CheX is a bacterial chemotaxis protein, and the version used as the target here came from Thermodesulfobacteriaceae. The site lay where its N-terminal helix and a second helix met several strands and their adjoining loops, a surface with hydrophobic side chains among polar and charged ones.

Target sequence: MANTIAEAIKEAVTEVITTYTGNSPELTATEARKEDFALAEISSIIGLTGEKLQGAFVVSMERELLFQLMQALLGEAPKDLNQEALDMAGELSNMICGGFRRRFEKFGTTLKASVPSMITGKDYKVHSLCKTPRVTFKFKVGDHPLYIEFCLDKIG

Starting minibinder, 63 residues: MTSTVDAENYLDFVVEVLLDYDDDDEVEVEIPSGIVRTTAKDVFDVVIDFLRRGIDPIVRMLN

A model of the two together, with the target as the first chain:
């Protein structure tokens, strides 16, 4: 059972990735950063709200990992980053965020999640998530990076 | 905060301050030159300022 926020994020990521691939992700680094540059080609941005709280939960990956997950889950993957792929990335992000939010409740409050906003590109930035620095968890799933970012602010 | 341990501790610190502290409660931020005392209201502005200046702050769990 997770006793820290970091454990809650690690357990949520591990649960989803292991369930769908049979393999555990490896955490390679965690850092707090203020920079806004995107970590990967695909970002799924989920807004978080609670009692006088707002935050963000961002899942980022390259298309190669997404296609690998789609192959494992659906038995097929597209050749290009199409709407079905983006929908899958959003659903995976919802599952990870949901697992995190369930574990977060033990800390005394409930977080609600928005529908994911999907962004794709190269050399882009994701601005204005939080006033506080975001914390970035860097995972590997096989040879492919998976990034989870979290931040939380007090409203008002 | 470039170390995994420090970043994870920072995350727990953020949540604790946001959920359990009043604005005027005292908070400490350790930097290489010493300890900076501030309030729960202001601590994140202090941490952000240090990060932007390339000074790696270490936040401490409050008593």
């Amino acid at each position: 059972m997770a006793n820290t926020i970091a454990e809650a994020i690690k357990e949520a990521v591990t649960e989803v990735i292991t369930t769908y691939t049979g393999n555990s992700p490896e955490l390679t680094a965690t850092e707090a950063r203020k920079e806004d540059f995107a970590l990967a080609e695909i970002s799924s941005i989920i807004g978080l709200t609670g009692e006088k709280l707002q935050g963000a939960f961002v899942v980022s990956m390259e298309r190669e990992l997404l296609f690998q997950l789609m192959q494992a889950l659906l038995g097929e993957a597209p050749k290009d980053l199409n709407q079905e792929a983006l929908d899958m990335a959003g659903e995976l992000s919802n599952m990870i965020c949901g697992g995190f939010r369930r574990r977060f409740e033990k800390f005394g409050t409930t977080l609600k999640a928005s529908v994911p906003s999907m962004i794709t590109g190269k050399d882009y930035k994701v601005h204005s998530l939080c006033k506080t620095p975001r914390v970035t968890f860097k995972f590997k799933v096989g040879d492919h990076p998976l990034y989870i970012e979290f931040c939380l602010d007090k409203i008002g | 905060m470039t170390s995994t341990v420090d970043a994870e501790n920072y995350l727990d610190f953020v949540v604790e301050v946001l959920l359990d502290y009043d604005d005027d409660d005292e908070v400490e931020v350790e930097i290489p030159s010493g300890i900076v005392r501030t309030t729960a209201k202001d601590v994140f502005d202090v941490v952000i300022d240090f990060l932007r200046r390339g000074i790696d702050p270490i936040v401490r769990m409050l008593n």

The binder's first helix lay along this site, with Leu11 against target Ile5, Val135, Phe137 and Phe150, and Leu18 against target Leu53 and the stretch from Leu152 to Lys154. Its second helix met the target loop carrying Thr132 and Pro133. Each step mutated the best design so far, called the parent, and was compared with it. All structures and affinity changes were computed, and only experiments could confirm them.

## Step 1: L19I/D20Y

L19I/D20Y left predicted affinity essentially unchanged. In the binder's first helix, Leu19 had rested against target Phe107 and Thr109, while Ile19 met Phe104 and Thr109. Binder Asp20 had no stable partner, and Tyr20 formed a hydrogen bond to the backbone of target Phe107. Exchanging one aromatic neighbour for another and adding that bond brought no net benefit, so the parent was kept.

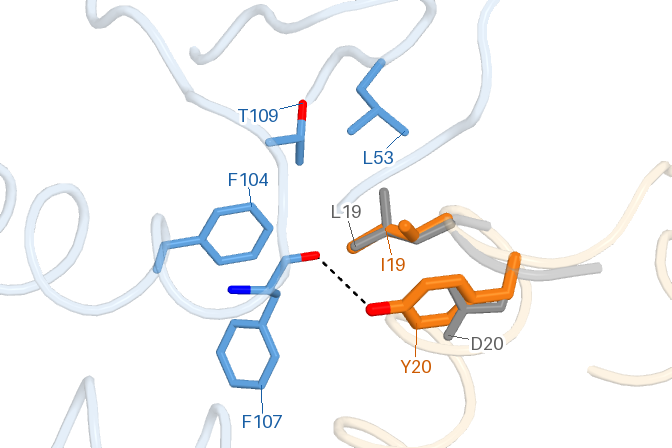
L19I/D20Y near target Phe104, Phe107 and Thr109, with old side chains gray, new ones orange and target residues blue. Dashes in these pictures mark polar contacts in a single prediction; only those that persist from model to model count as bonds in the text.

## Step 2: E8L/F44V

Predicted affinity decreased with E8L/F44V. Binder Glu8, in the loop before the first helix, had touched target Ala6 and Thr30 and formed a salt bridge with Lys10. Binder Phe44, in the second helix, had leaned on target Thr132. Leucine cannot form a salt bridge and valine has less reach than phenylalanine, but the variant could not be placed reliably, so either explanation remained tentative. Both mutations were dropped.

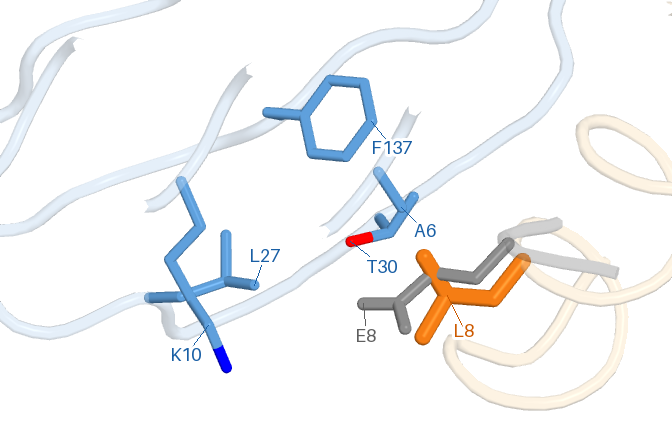
E8L beside target Ala6, Lys10 and Thr30.

## Step 3: Y10F/L11V

Y10F/L11V increased predicted affinity. In the first helix, binder Tyr10 had contacted target Pro133 and Val135, whereas Phe10 contacted Ala32 and Val135. The smaller Val11 kept the hydrophobic partners of Leu11. Elsewhere, binder Val14 reached target Thr132, binder Phe44 reached target Pro133, and binder Leu18 gained a backbone hydrogen bond to target Lys154.

A ring without a hydroxyl may have suited this nonpolar patch better, although this step alone could not separate the two mutations. The variant became the parent.

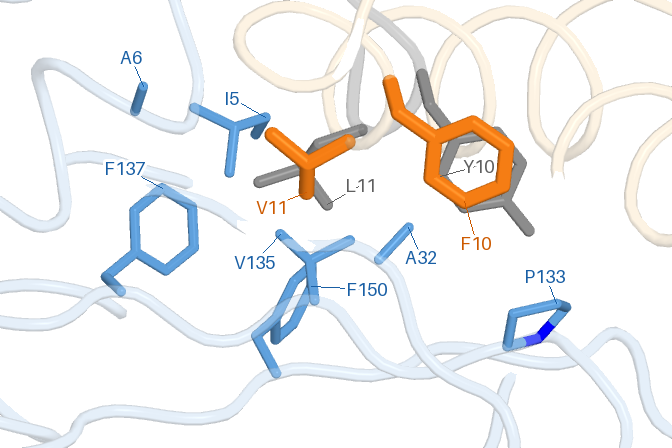
Y10F/L11V among target Ile5, Ala32, Pro133, Val135, Phe137 and Phe150.

## Step 4: F44E/D45Y

F44E/D45Y caused a large decrease in predicted affinity and was discarded. Binder Glu44 hydrogen-bonded to target Thr132 but lacked the phenylalanine's contact with Pro133. Binder Asp45 had only grazed target Lys34 and Pro133, while Tyr45 lay along Lys131 to Pro133 and bonded to that loop's backbone. The new hydrogen bonds may not have repaid the cost of replacing a hydrophobic ring with a charge, or of removing the aspartate.

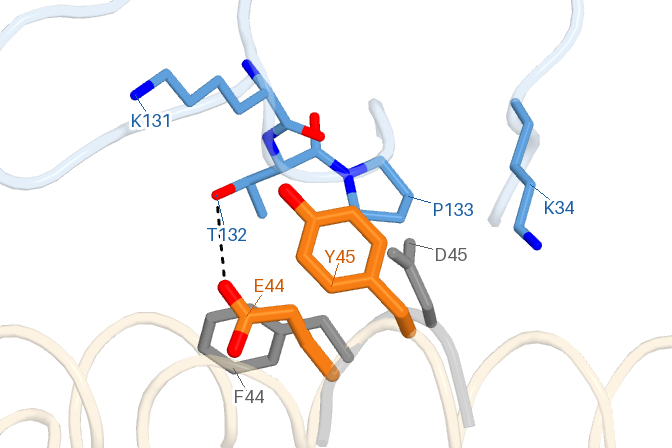
F44E/D45Y with target Lys34, Lys131, Thr132 and Pro133.

## Step 5: E8W/V15I

With E8W/V15I, predicted affinity decreased sharply, and the parent stayed. Binder Glu8 had by now only brushed target Ala6 and Thr30, whereas Trp8 settled against Ala6 and Leu27. In the first helix, Ile15 kept the valine's partners, target Ile5 and Phe104, and added Leu152. However, binder Val11 lost target Phe137. Extra bulk at either position may have disturbed the seating of the helix.

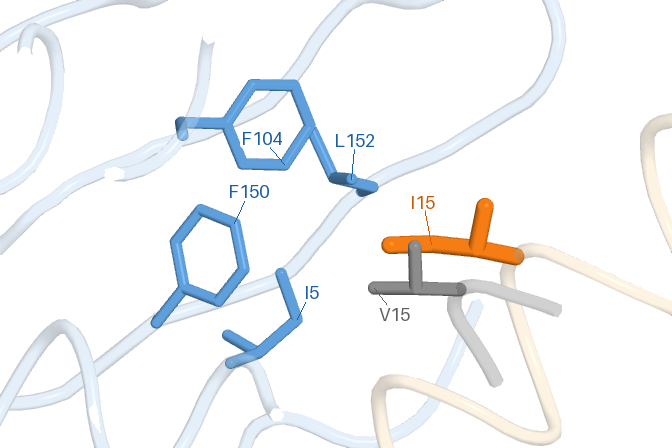
V15I among target Ile5, Phe104, Phe150 and Leu152.

## Step 6: D20H/R52E

Predicted affinity held steady with D20H/R52E. Neither aspartate nor histidine at binder position 20 made a lasting contact. In the second helix, Glu52 gave up the salt bridge between Arg52 and target Glu35, while binder Leu19 picked up target Phe107. The bridge thus appeared dispensable in this combination, as charge pairs exposed to water often are. Neither mutation was carried forward.

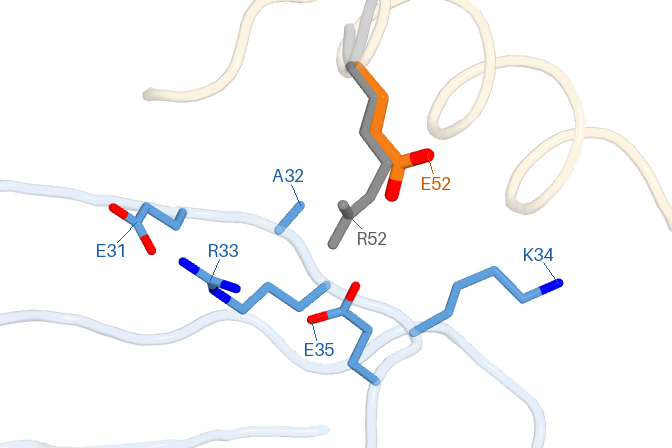
R52E beside the target segment from Glu31 to Glu35.

## Step 7: S3V/A7M

S3V/A7M produced an increase in predicted affinity and became the parent. In the binder's loop, Ala7 had scarcely reached target Thr30, but the longer, flexible Met7 lay against Glu31 and Ala32 on a target strand. Position 3, in the binder's first strand, had no persistent target contact as serine or valine. The methionine's packing was the more visible explanation, though an indirect contribution from the strand-favoring valine could not be excluded.

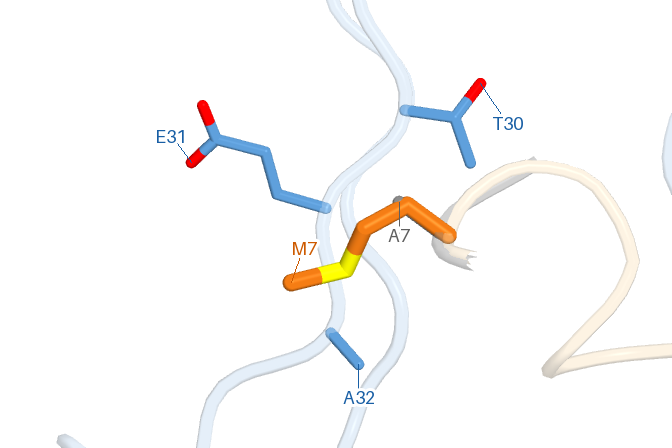
A7M alongside target Thr30, Glu31 and Ala32.

## Step 8: M7I/F44W

A large decrease in predicted affinity followed M7I/F44W, which was set aside. In the parent, Met7 met target Glu31 and Ala32, and Phe44 met target Thr132 and Pro133. Isoleucine is shorter and stiffer than methionine, and tryptophan needs more room than phenylalanine. Either might have spoiled the fit, but no trustworthy bound arrangement emerged to show how.

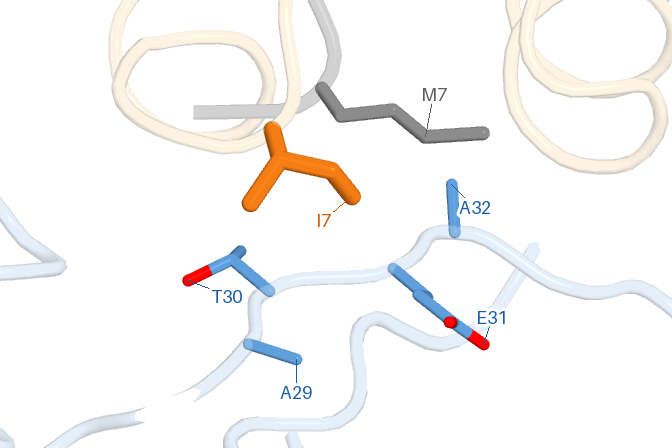
M7I laid onto the parent's pose, near target Thr30, Glu31 and Ala32.

## Step 9: D12N/F44M

D12N/F44M greatly decreased predicted affinity and was not retained. In the first helix, binder Asn12 preserved the aspartate's hydrogen bond to the backbone of target Ile5 but no longer touched Thr4. Binder Met44 held target Thr132 without Pro133, and binder Val11 lost target Phe137. A negative charge generally suits the start of a helix, where target Ile5 sat, and aromatic rings stack well on proline, so both mutations plausibly carried a cost.

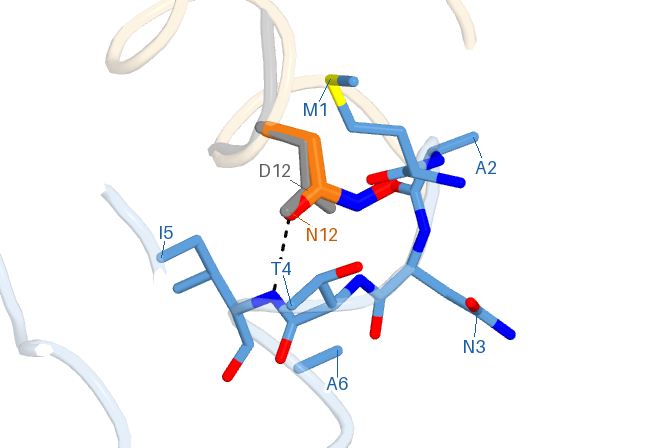
D12N at the target's N-terminus, including Asn3, Thr4, Ile5 and Ala6.

## Step 10: V15Q

The single mutation V15Q decreased predicted affinity steeply and was rejected. Binder Gln15 still touched target Ile5 and Phe104 and also reached Leu152, but this put a polar amide among hydrophobic side chains that could not satisfy its hydrogen bonds. Among other shifts, binder Val11 lost target Phe137, and binder Leu18 gained packing but lost its backbone bond to target Lys154. Together with step 5, this suggested that position 15 favored a small nonpolar residue.

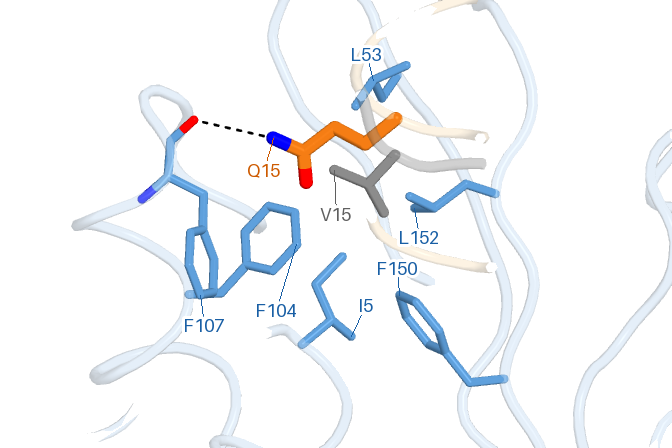
V15Q surrounded by target Ile5, Leu53, Phe104 and Leu152.

## Step 11: D12N/V14L

Predicted affinity decreased for D12N/V14L, leaving the parent in place. Binder Asn12 again bonded to the backbone of target Ile5, this time without packing against Thr4 or Ile5. Further along the helix, Leu14 touched target Thr132 just as valine had. Binder Val15 and Leu19 gained hydrophobic contacts, while Met7 lost target Ala32 and Leu18 lost target Asp153. The repeated loss of packing pointed toward aspartate at position 12, although D12N was never tested alone.

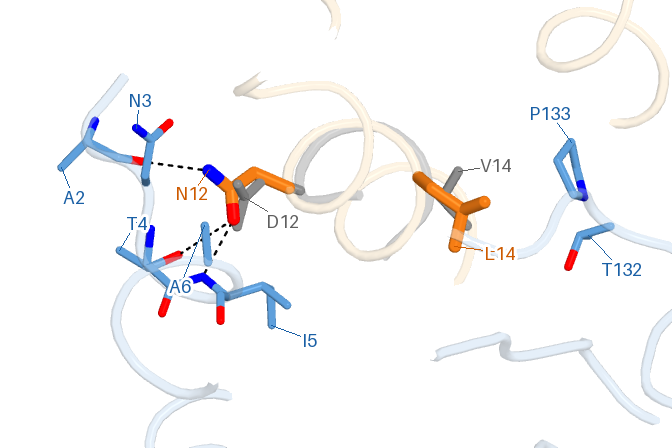
D12N/V14L with target Thr4, Ile5, Thr132 and Pro133.

## Step 12: L19V/F44G

L19V/F44G brought a large decrease in predicted affinity and was dropped. Binder Leu19 had made only glancing contacts with target Leu53, Phe107 and Thr109, and Val19 made none that lasted. Gly44, lacking a side chain, let go of target Thr132 and hardly met Pro133, and binder Val11 lost target Phe137. F44G seemed the likelier cause, because it removed more packing and glycine also tends to destabilize helices.

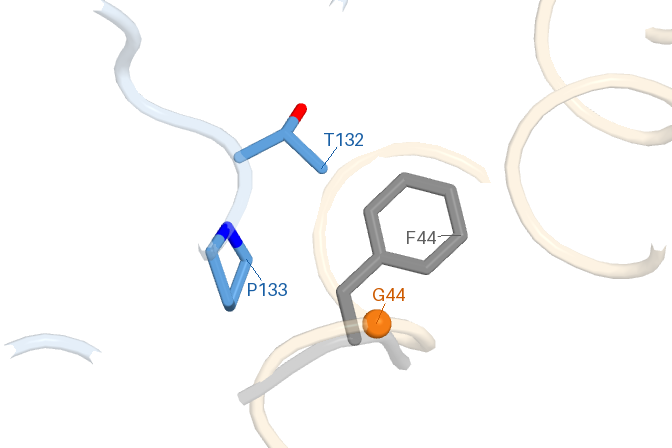
F44G opposite target Thr132 and Pro133.

## Step 13: L18P

L18P decreased predicted affinity severely, so leucine stayed. Binder Leu18 had nestled against target Leu152 and Asp153 and made a backbone hydrogen bond to Lys154. Proline lacks both leucine's reach and the amide hydrogen used in helical bonding, so it may have distorted this end of the first helix. The variant's position on the target was too uncertain to check that idea.

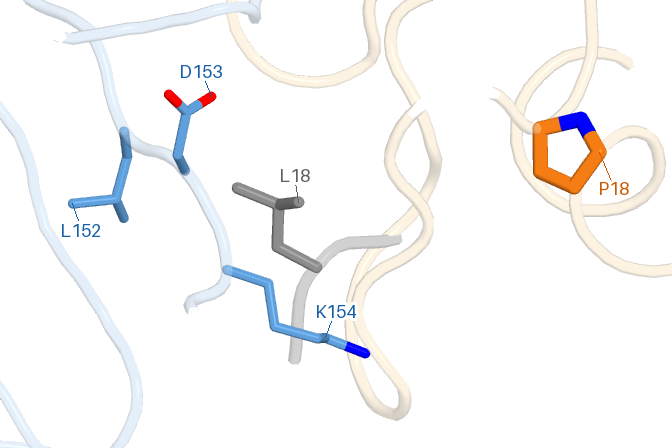
L18P superimposed on the parent's pose, beside target Leu152, Asp153 and Lys154.

## Step 14: F10Y/D45S

For F10Y/D45S, the decrease in predicted affinity was large, and the parent was kept. Binder Phe10 had contacted target Ala32, Pro133 and Val135, while Tyr10 retained only Val135. Binder Ser45 merely skimmed target Lys34, and the second helix lost contacts from Phe44 to target Pro133 and from Ile48 to target Arg33. As in step 3, the design without the hydroxyl at position 10 fared better, though D45S may have contributed here.

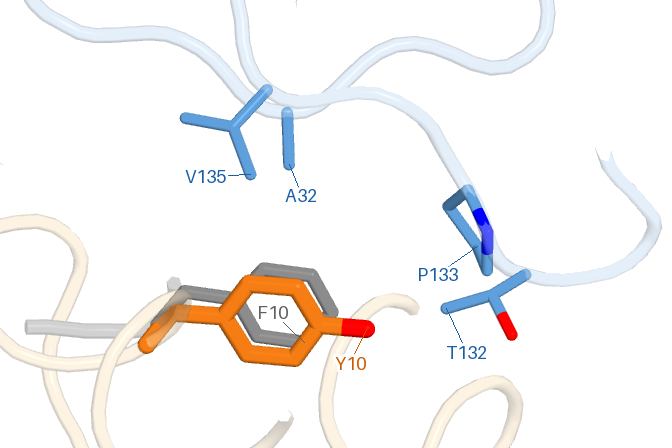
F10Y near target Ala32, Pro133 and Val135.

## Step 15: L19I/D45T

L19I/D45T decreased predicted affinity and went no further. Binder Ile19 met target Phe107 more firmly than leucine had, but Thr45 lost the aspartate's faint contacts with target Lys34 and Pro133. Although binder Arg52 gained a bond to the backbone of target Ala32, binder Phe10, Phe44 and Ile48 each lost a partner. Since L19I had been tolerated in step 1, suspicion fell on threonine, which removed a charge near a target lysine and is poorly suited to helices.

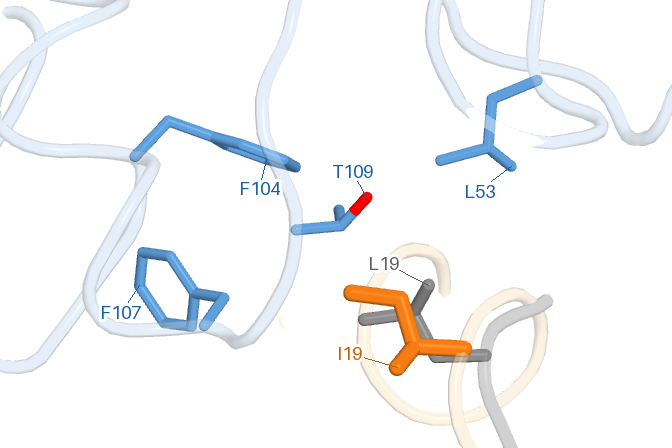
L19I among target Leu53, Phe104, Phe107 and Thr109.

## Step 16: L18A

Predicted affinity decreased strongly with L18A, which was discarded. Binder Ala18 touched only target Lys154, giving up the leucine's packing against Leu152 and Asp153 and its backbone hydrogen bond. Binder Ile48 also lost target Arg33 and Lys34. Because alanine, unlike proline, is comfortable in a helix, this result implied that the large hydrophobic side chain itself mattered.

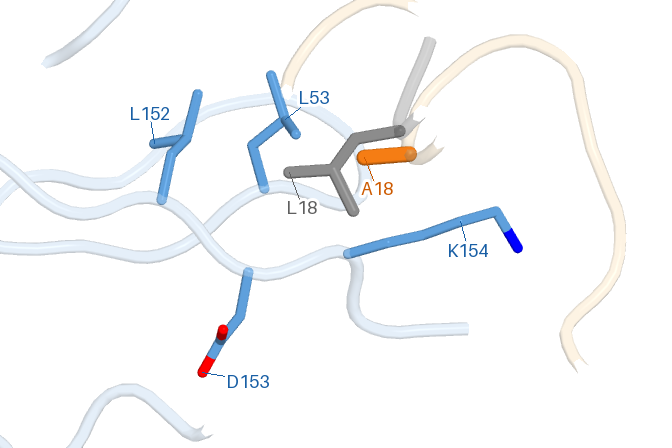
L18A facing target Leu53, Leu152, Asp153 and Lys154.

## Step 17: F10M/V14Q

F10M/V14Q led to a steep decrease in predicted affinity and was not adopted. It removed the binder's ring from target Ala32, Pro133 and Val135, and replaced the compact valine beside target Thr132 with a longer polar residue. Both mutations may have made this face of the helix less complementary, but the modelled complex was too unreliable to reveal the new contacts.

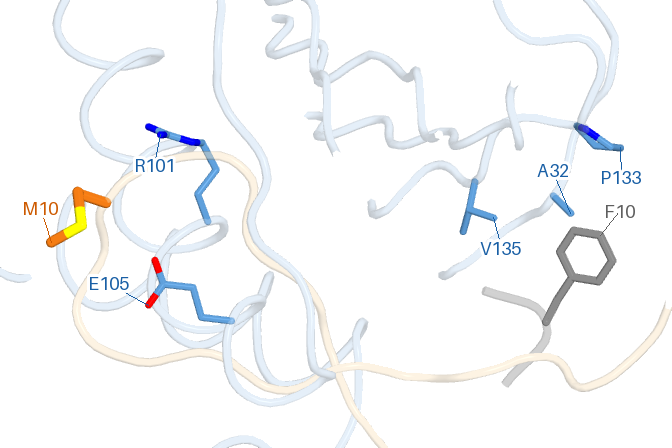
F10M overlaid on the parent's pose, with target Ala32, Pro133 and Val135.

## Step 18: E8H/D12S

E8H/D12S decreased predicted affinity by a wide margin, and the parent remained. Binder Glu8 had been in only light contact, whereas Asp12 had packed against target Thr4 and Ile5 and bonded to the Ile5 backbone. A short, neutral serine might not have sustained that arrangement. With no dependable placement of the variant, and with histidine introduced alongside, the cause stayed unresolved.

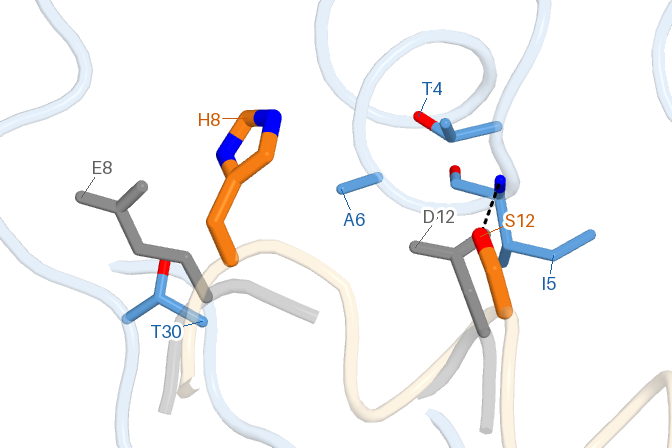
E8H/D12S near target Thr4, Ile5, Ala6 and Thr30.

## Step 19: V11L

Predicted affinity increased with V11L, which restored the starting residue and was kept. Binder Leu11 had the same partners as valine, target Ile5, Val135, Phe137 and Phe150, but its extra carbon probably filled the pocket more fully. Binder Met7 gained target Thr30 and binder Glu8 hydrogen-bonded to target Thr4, while binder Phe10, Val14 and Val15 each shed a contact. This single mutation suggested that Y10F had supplied the gain in step 3, masking a cost from L11V.

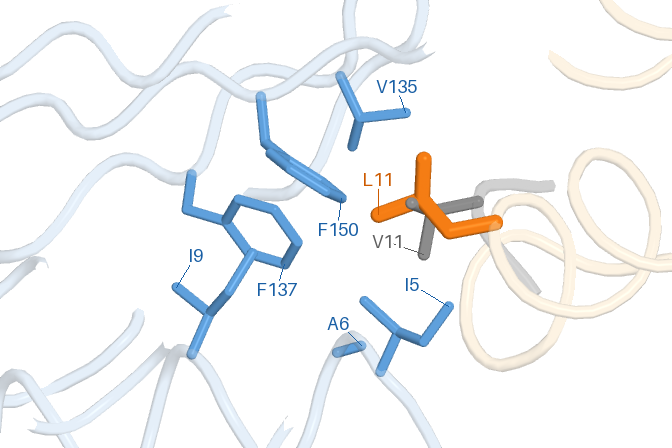
V11L among target Ile5, Val135, Phe137 and Phe150.

## What the predictions favored

The best design overall came from step 19: MTVTVDMENFLDFVVEVLLDYDDDDEVEVEIPSGIVRTTAKDVFDVVIDFLRRGIDPIVRMLN

It differed from the start by S3V/A7M/Y10F, had much higher predicted affinity, and was modelled with a confident interface.

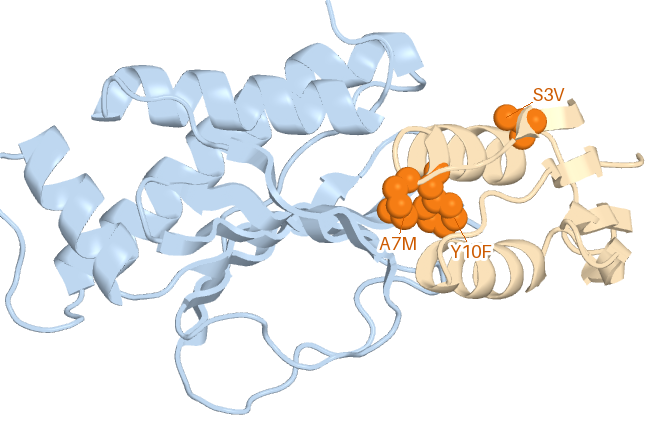
The whole final complex, with the target pale blue, the binder pale orange and side chains that differ from the start as orange spheres.

The predictions favored a binder helix with a closely fitted hydrophobic face. That meant phenylalanine at position 10 against target Val135, leucine at 11 in the pocket lined by target Ile5, Phe137 and Phe150, a compact valine at 15, and leucine at 18 beside target Leu53 and Leu152 to Lys154. Single mutations supported the choices at 11, 15 and 18 most directly.

Around that face, evidence from paired mutations favored methionine at binder position 7 along target Thr30 to Ala32, aspartate at 12 for the backbone of target Ile5, and phenylalanine at 44 against target Thr132 and Pro133. Binder Asp45, which formed a salt bridge with target Lys34 in the final model, also appeared worth keeping. Binder positions 19, 20 and 52 tolerated some change without benefit.

The changes to avoid were added polarity at binder positions 10 and 15, shortening of Leu11 or Leu18, proline in the first helix, and replacement of Asp12 or Phe44. Variants that added hydrogen bonds or contacts while disturbing these residues still decreased in predicted affinity.